The RING domain of BARD1, the partner protein of BRCA1, sets a mixed chemical problem at this site. Greasy side chains, a leucine and a tryptophan among them, sit close to an acidic aspartate, with basic residues nearby and loops whose backbone offers polar groups. A binder has to bury the greasy part without stranding charges or leaving the polar groups unsatisfied. The target here is the BARD1 RING domain from the sponge Geodia barretti, and the binder is an antibody Fv made of two chains, VH and VL. Every structure and every verdict on binding below is computed; none comes from an experiment.

Target sequence: MQCQQWCNTRPALSRLIQLLSCPLCDSLMSDPCVLNNCNHHFCRRCIEWSISEKQASCPICLLPAWAKDVKSDRQIGTVIGCVSSMDSHILQGDDMEVLFLIL

Starting binder, VH then VL: VH: QVQLQQSGAELVRPGTSVKISCKASGYTFTTRGMGWVKQRPGHGLEWIGDIYPNNGDTNYNEKFKGKATLTADTSSSTAYMQLSSLTSEDSAVYFCATRVLALSYWGQGTTLTVSS VL: DIQMTQSSSSFSVSLGDRTTITCKASEDIKKEVAWFQQKPGNAPRLLISGNFRRRTGVPSRFSGSGSGKDYTLSITSLQTEDVATYYCQQFYSYPFTFGGGTKLEIK

The predicted pose of the binder on its target:
């Protein structure tokens, strides 16, 4: 039974996926970026669209933000990669032992 | 969490105008665009246009210029679409949807019937 | 305007089967394609956004692929709740345009 192996991990992973999701597109961030002044995170494509096309501010906190304030966050990108790999194996009911061998 | 509530069905006569509302909740209204889509049997889905409530910027499909007027009221978090000079070709279901690149959260639809 | 063509208007498929729905753009749309699911009486639901990103909460049996002008929505292990009409849409350039839709039915 899937729950016997992953009962406490599944809800925690789901919350982590939600926290790592872009607030503009509601998907795991692609090419994650941070706004320097407020440290909020978005997909590069989403935040660039928002700043350059609609308003020069953070979509979450409304502090001013310009294209130059958008910085890639490689560490978050790596974390998202790991989380995405775990989701494909763990949340599909795969063996924890197999996941450790792959990672 | 994000919800779009559209105004109710309308039955109207040709030559009149109608204004459909789309009230948003569960997000900061000025941070996402609002798109509008027409659906008729046999015609699929047609993008009418969108509005960005922060500054009122609009983009219209050329087919709907002069037919549709998009506005937004940030104080009530409500977007509007006015359709003018109604004909039977305007009978359809109309949807609002939030837009950041793609259309993401959709309203329930408003059925418009134009009949003599 | 960029035309989006879904060559099949309907399929009949068996539960548990894998199926694909195709969409062809008249120009390169750089993977800026979205896929929507619509059930009768309901609004469309976004499944897949640009660069084939699956929206949070959408089952993993849905996936998108393609490049250039040719795009595919795949559904593995078809479930009864997957019976719907599926639309592609390009959001690469204005005016945004939809494919004609593909209706999935159960055999």
């Amino acid at each position: 039974m899937q729950c016997q192996q992953w009962c406490n991990t599944r809800p925690a992973l789901s919350r982590l996926i939600q926290l790592l999701s872009c607030p503009l597109c509601d998907s795991l961030m692609s090419d994650p970026c941070v706004l320097n002044n407020c440290n909020h995170h978005f997909c590069r494509r989403c935040i660039e669209w928002s700043i350059s096309e609609k308003q020069a501010s953070c979509p979450i906190c409304l502090l001013p933000a310009w294209a130059k304030d958008v910085k890639s966050d490689r560490q978050i990108g790596t974390v998202i990669g790991c989380v995405s790999s775990m989701d494909s194996h763990i949340l599909q009911g795969d063996d924890m032992e197999v996941l450790f061998l792959i990672l | 969490q994000v919800q779009l509530q559209q105004s109710g069905a309308e039955l109207v006569r040709p030559g009149t105008s109608v204004k459909i509302s789309c009230k948003a909740s569960g997000y900061t209204f000025t941070t996402r665009g609002m798109g509008w889509v027409k659906q008729r049997p046999g015609h699929g889905l047609e993008w009418i246009g969108d509005i960005y409530p922060n500054n009122g910027d609009t983009n219209y499909n050329e087919k709907f210029k002069g037919k549709a007027t998009l506005t937004a009221d940030t104080s009530s978090s409500t977007a509007y679409m006015q359709l003018s000079s109604l004909t039977s070709e305007d009978s359809a279901v109309y949807f609002c949807a939030t837009r950041v690149l793609a259309l993401s959260y959709w309203g329930q639809g408003t059925t418009l019937t134009v009949s003599s | 305007d960029i035309q989006m063509t879904q060559s099949s208007s309907s399929f009949s498929v068996s539960l548990g089967d894998r199926t694909t729905i195709t969409c062809k753009a008249s120009e390169d749309i750089k993977k800026e394609v979205a896929w929507f699911q619509q059930k009768p009486g309901n609004a469309p639901r976004l499944l897949i956004s640009g660069n084939f990103r699956r929206r949070t909460g959408v089952p993993s049996r849905f996936s998108g692929s393609g490049s250039g002008k040719d795009y595919t929505l795949s559904i593995t292990s078809l479930q009864t709740e997957d019976v719907a009409t599926y639309y592609c849409q390009q959001f690469y350039s204005y005016p945004f345009t939809f494919g004609g839709g593909t209706k999935l039915e159960i055999k």

Residues are numbered sequentially along each chain as shown, not by an antibody scheme. The starting design is the first template, and a variant replaces it only when it is predicted to bind better.

In CDR-H1, VH R32 hydrogen-bonds to the backbone of the target's P23 and forms a salt bridge with its D26. Its neighbor G33 just reaches W49, and in CDR-L2, VL R54 lightly touches S27. One trial combines VH R32W/G33I with VL R54Q. What is the expected affinity change for this variant?

A large decrease. The model finds no trustworthy placement for the new side chains, so there are no new contacts to read. A likely factor is that tryptophan cannot replace arginine's positive charge beside D26, though three substitutions changed together. The template stays as it was.

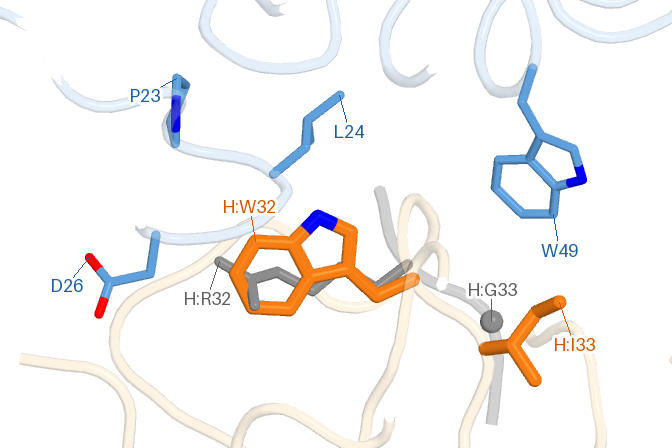
Close-up of VH R32W and G33I near the target's P23, L24, D26 and W49, with the old side chains in gray, the new ones in orange and the target's residues in blue. In every panel, a dashed line is a polar contact in that particular model; some don't hold up in repeat predictions, and the text doesn't count them.

In CDR-H3, VH V100 packs against the target's L24, C46 and W49, while R99 makes slight contact with W49. VL R54 again sits lightly by S27. What is the expected binding outcome of VH R99Y/V100W with VL R54N?

Probably much diminished binding. The variant has no reliable modelled pose, and the contacts do not say which of the three substitutions is responsible. The template is kept.

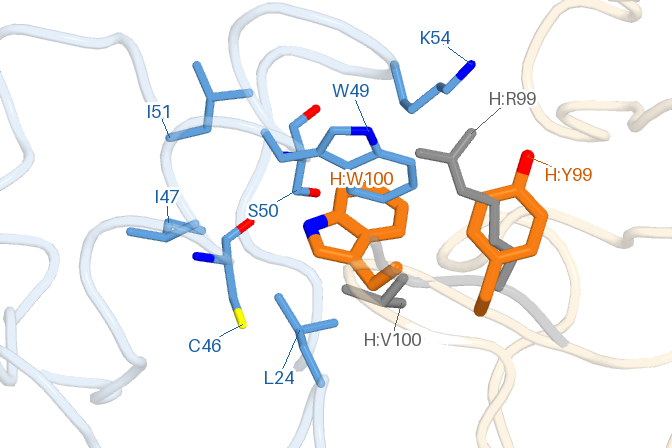
Close-up of VH V100W and R99Y, laid onto the earlier design's pose, with the target's L24, C46, I47, W49, S50, I51 and K54.

VH Y52, in CDR-H2, packs on the target's Q55. In CDR-H3, R99 grazes W49 and L101 packs on R45, C46 and W49. If it isn't too much trouble, could you let me know whether VH Y52V/R99V/L101T is likely to hurt the interaction with the target?

Yes, it likely hurts it. No dependable pose emerges. Threonine is smaller and more polar than leucine, which may weaken the greasy contact at position 101, but the trial cannot separate that from the other two changes. The template does not move.

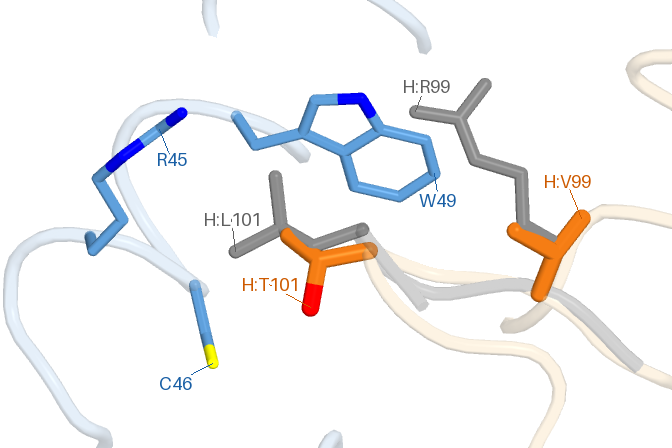
Close-up of VH L101T and R99V, laid onto the earlier design's pose, with the target's R45, C46 and W49.

VL E32, in CDR-L1, forms a salt bridge with the target's R45. Would you be able to tell me whether the single substitution VL E32T damages the interface between this binder and the target?

Yes, binding likely suffers. The new threonine has no confidently modelled contacts. It is uncharged, so it cannot pair with R45 as glutamate did, and that is the probable reason. The template keeps E32.

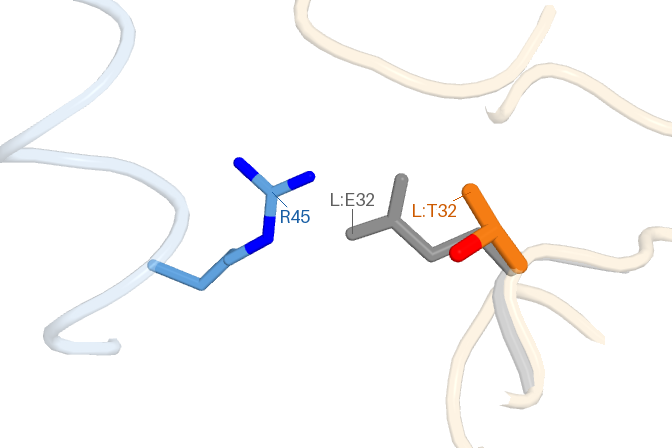
Close-up of VL E32T, laid onto the earlier design's pose, with the target's R45.

The next trial returns to VH R32, with its bonds to P23 and D26, to VH Y52 on Q55, and to VL R54 beside S27. Would the VH R32E/Y52F, VL R54V variant be predicted to bind the target better or worse than the template?

Far worse. Again the model gives no pose worth trusting. Glutamate at position 32 would set a negative charge near the target's negative D26, so repulsion is a reasonable suspicion, with the other two substitutions still unexcluded. The template is unchanged.

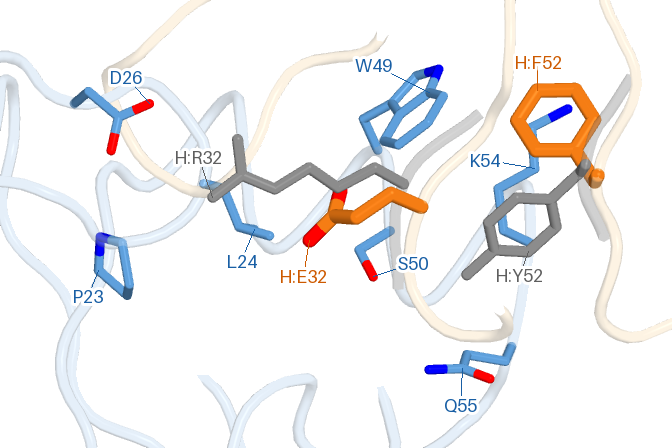
Close-up of VH Y52F and R32E, laid onto the earlier design's pose, with the target's P23, L24, D26, W49, S50, K54 and Q55.

VH L101 packs on the target's R45, C46 and W49. In CDR-L2, VL R53 packs on S30 and R54 brushes S27. What does VH L101I with VL R53P/R54E do to the binder's predicted affinity for the target?

It lowers it, by a wide margin. No new contact can be read with confidence, and nothing in the old contacts singles out one of the three changes. The template carries on as before.

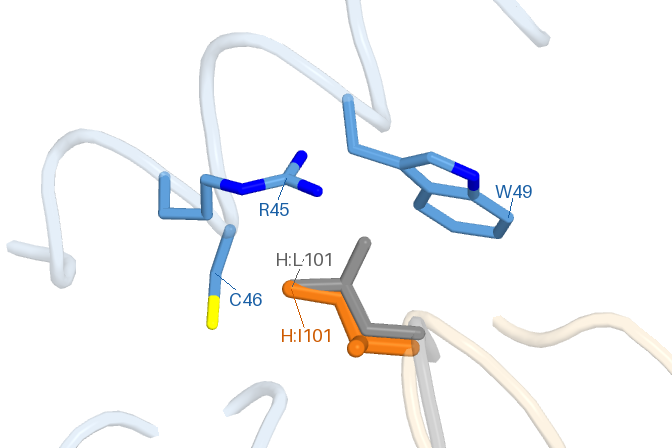
Close-up of VH L101I, laid onto the earlier design's pose, with the target's R45, C46 and W49.

VL R55, also in CDR-L2, makes a salt bridge with the target's D26. What is the expected affinity change for the VL R55K variant?

None to speak of. K55 makes only slight contact with D26 and S27, and VH Y105 loses its hydrogen bond to D26. Lysine does keep the positive charge near D26, which may be why the prediction holds level. Without a gain, the substitution is not adopted.

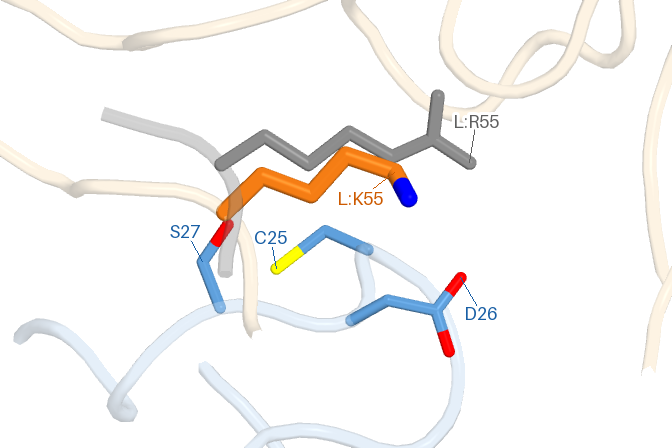
Close-up of VL R55K with the target's C25, D26 and S27.

The same VL R55K now appears together with VH R32K/L101F. In the template, VH R32 holds the backbone of P23 and the side chain of D26, L101 packs on R45, C46 and W49, and VL R55 pairs with D26. What is the expected binding outcome of the three together?

Probably much improved binding, and this variant becomes the template. K32 keeps both of arginine's polar contacts and also packs on L24. F101 covers the same three residues as leucine did, and K55 packs on D26. The backbone of VL R54 gains a hydrogen bond to S27, while V100 loses its packing on C46 and Y105 its hydrogen bond to D26. Since R55K alone was about neutral, the gain probably depends on R32K, L101F or the combination; the trial does not say which.

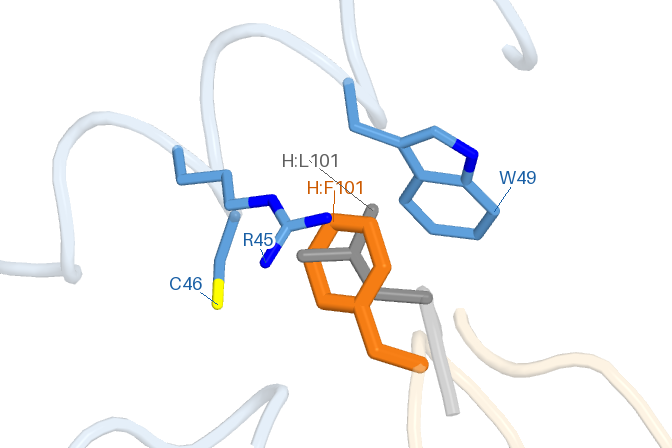
Close-up of VH L101F with the target's R45, C46 and W49.

In the new template, VH S104 of CDR-H3 hydrogen-bonds to the target's D26. If it isn't too much trouble, could you let me know whether VH S104N is likely to hurt the interaction with the target?

Yes, it likely hurts it. N104 bonds to the backbone of C25 instead. Several VL contacts go too: the R54 backbone bond to S27, the K55 packing on D26 and the T56 packing on Q18. The larger asparagine may disturb the fit here. The template keeps S104.

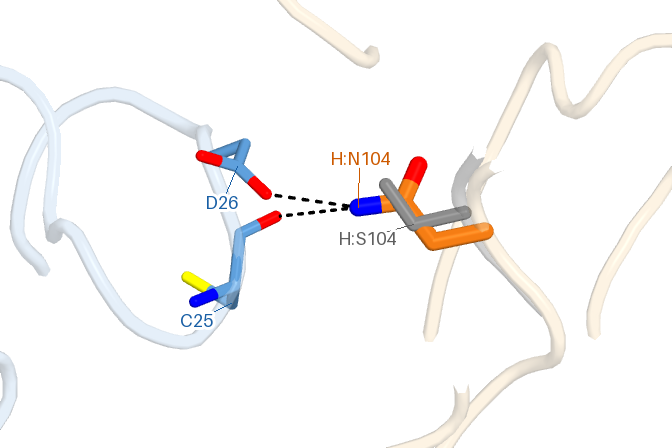
Close-up of VH S104N with the target's C25 and D26.

VH K32 now bonds to the backbone of P23, packs on L24 and pairs with D26. V100 packs on L24 and W49, and F101 on R45, C46 and W49. Would you be able to tell me whether VH K32P/V100L/F101R damages the interface between this binder and the target?

Yes, binding likely suffers badly. The model offers no firm pose. Proline has no charge to offer D26, which is one plausible cause among three simultaneous changes. The template stays.

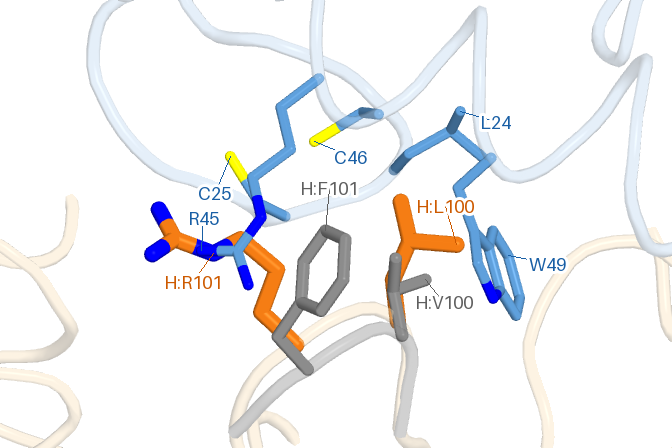
Close-up of VH V100L and F101R, laid onto the earlier design's pose, with the target's L24, C25, R45, C46 and W49.

VH N54, in CDR-H2, hydrogen-bonds to the backbone of the target's K54 and to Q55, and packs on Q55. VH S104 bonds to D26. VL R54 has its backbone bond to S27 and a salt bridge with D87. Would the VH N54H/S104N, VL R54K variant be predicted to bind better or worse than the template?

Worse. H54 retains only the packing on Q55, N104 again turns to the backbone of C25, and K54 of VL merely touches S27. Contacts from VL K55 to D26 and from VL T56 to Q18 and S21 also disappear. S104N was unfavorable alone, so it may contribute, but the shares of the other two remain unknown. The template is retained.

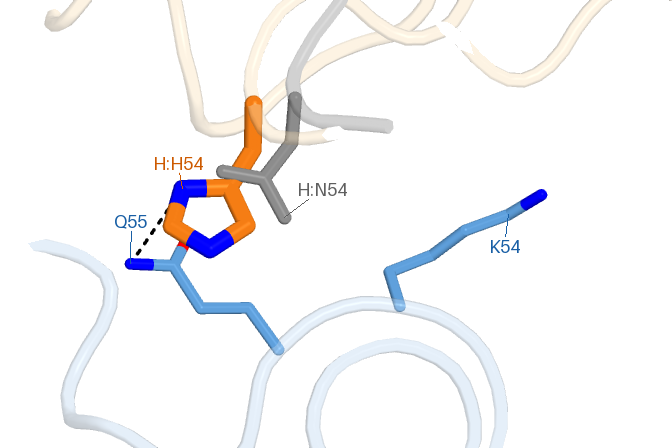
Close-up of VH N54H with the target's K54 and Q55.

VH V100 packs on the target's L24 and W49. What does the single substitution VH V100F do to the binder's predicted affinity for the target?

It raises it, and F100 enters the template. The phenylalanine packs on L24, C46, W49 and S50. K32 gains a hydrogen bond to the backbone of L24, while F101 gives up its packing on C46. The larger greasy surface of phenylalanine probably suits this patch.

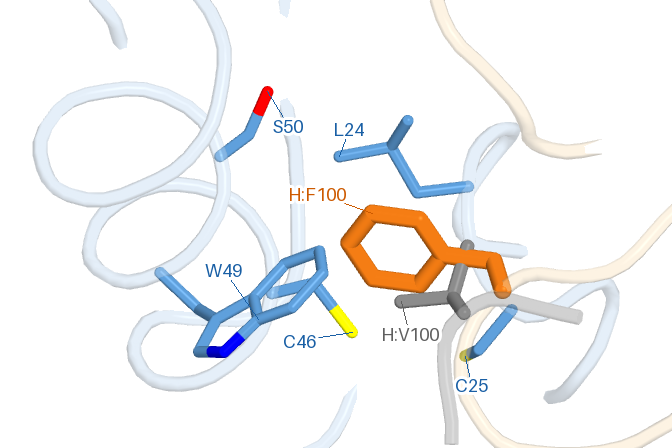
Close-up of VH V100F with the target's L24, C25, C46, W49 and S50.

In CDR-H1, VH T28 hydrogen-bonds to the backbone of the target's P59 and I60 and packs on L62, and T31 packs on P59. In CDR-H2, Y52 now packs on W49 and K54. What is the expected affinity change for the VH T28N/T31S/Y52E variant?

An increase, so all three substitutions join the template. N28 keeps only the bond to the backbone of P59, and S31 still packs there. E52 forms a salt bridge with K54, an attraction between opposite charges that may outweigh the lost contacts. No trial isolates it, however.

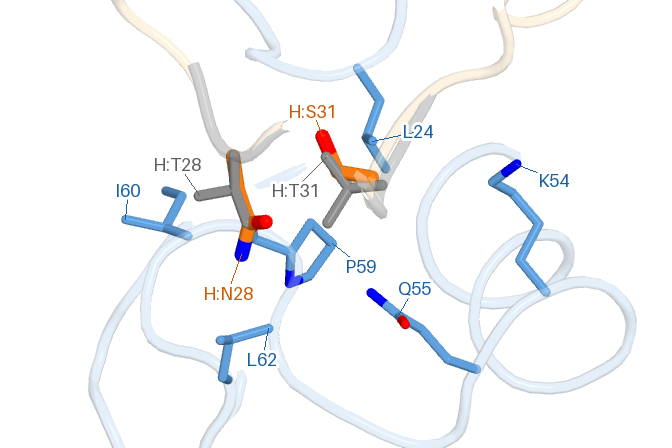
Close-up of VH T28N and T31S with the target's L24, K54, Q55, P59, I60 and L62.

VH K32 currently bonds to the backbone of P23 and L24, packs on L24 and pairs with D26. What is the expected binding outcome of VH K32V, made alone?

Probably far weaker binding. The variant has no convincing pose. Valine is greasy but uncharged, so it cannot replace lysine's salt bridge with D26, the likeliest explanation. K32 remains in the template.

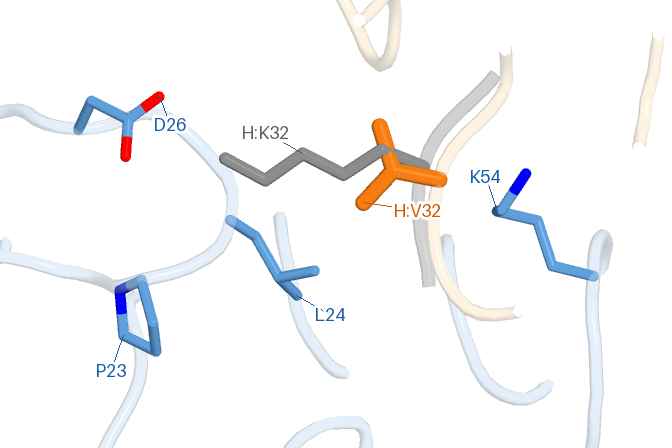
Close-up of VH K32V, laid onto the earlier design's pose, with the target's P23, L24, D26 and K54.

VL T56, in CDR-L2, packs on the target's I17, Q18 and S21 and hydrogen-bonds to S21. It also bonds to the backbone of D26 through its side chain and again through its own backbone. If it isn't too much trouble, could you let me know whether VL T56F is likely to hurt the interaction with the target?

No, the interaction probably stays about the same. F56 packs on Q18, S21 and D26 and keeps the backbone-to-backbone bond, but the side chain's hydrogen bonds are gone. Added packing may offset them. T56 stays in the template.

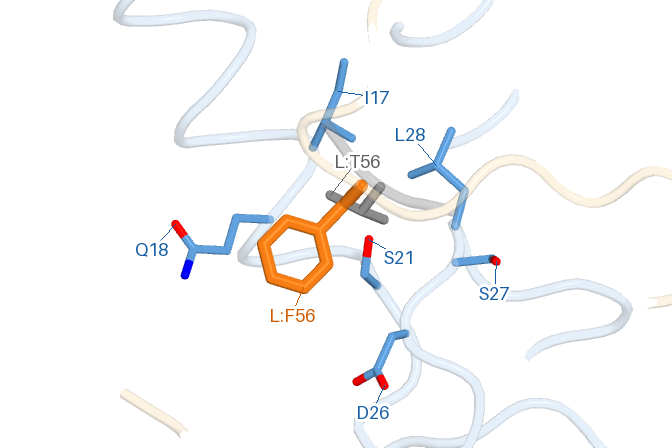
Close-up of VL T56F with the target's I17, Q18, S21, D26, S27 and L28.

The best design overall is therefore the template that took on VH T28N/T31S/Y52E. Relative to the start it carries VH T28N/T31S/R32K/Y52E/V100F/L101F and VL R55K, and it is predicted to bind far better.

Final binder, VH then VL: VH: QVQLQQSGAELVRPGTSVKISCKASGYNFTSKGMGWVKQRPGHGLEWIGDIEPNNGDTNYNEKFKGKATLTADTSSSTAYMQLSSLTSEDSAVYFCATRFFALSYWGQGTTLTVSS VL: DIQMTQSSSSFSVSLGDRTTITCKASEDIKKEVAWFQQKPGNAPRLLISGNFRRKTGVPSRFSGSGSGKDYTLSITSLQTEDVATYYCQQFYSYPFTFGGGTKLEIK

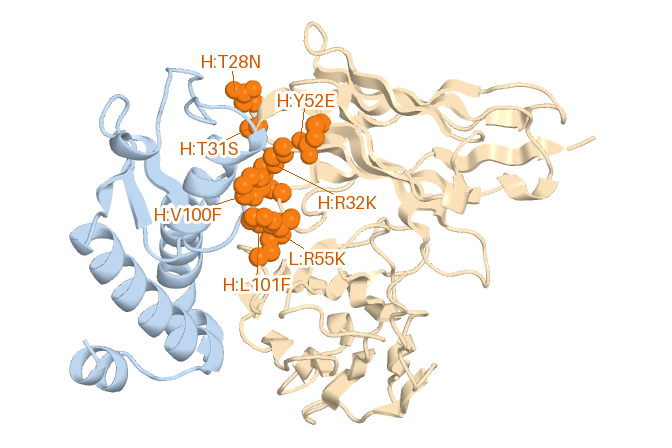
The whole final complex, with the target in pale blue, the binder in pale orange and the side chains that differ from the start as orange spheres.

What does this target want from a binder? Above all, the predictions favor a positive charge at VH 32, where lysine meets D26 and the backbone of P23 and L24. Valine alone was predicted to be very costly there, and tryptophan, glutamate and proline all appeared in losing combinations. At VH 100 they favor phenylalanine against L24, C46 and W49; the variants with tryptophan or leucine fared badly, but always with other changes. Phenylalanine at VH 101 fits the same greasy surface, though its own share of the gain is unproven.

Around that core, the predictions favor keeping the small, polar serine at VH 104, since asparagine was unfavorable alone. An acid at VH 52 can pair with the target's K54, but its benefit was never isolated. At VL 32, losing glutamate was predicted to cost binding in the starting design, although its contact with R45 is not among the main ones in the final model. VL 55 accepts arginine or lysine near D26, and VL 56 accepts threonine or phenylalanine. VL R54 is best left alone for now: every variant that changed it did worse, but never by that change alone. The main thing to avoid is taking the positive charge away from D26 at VH 32.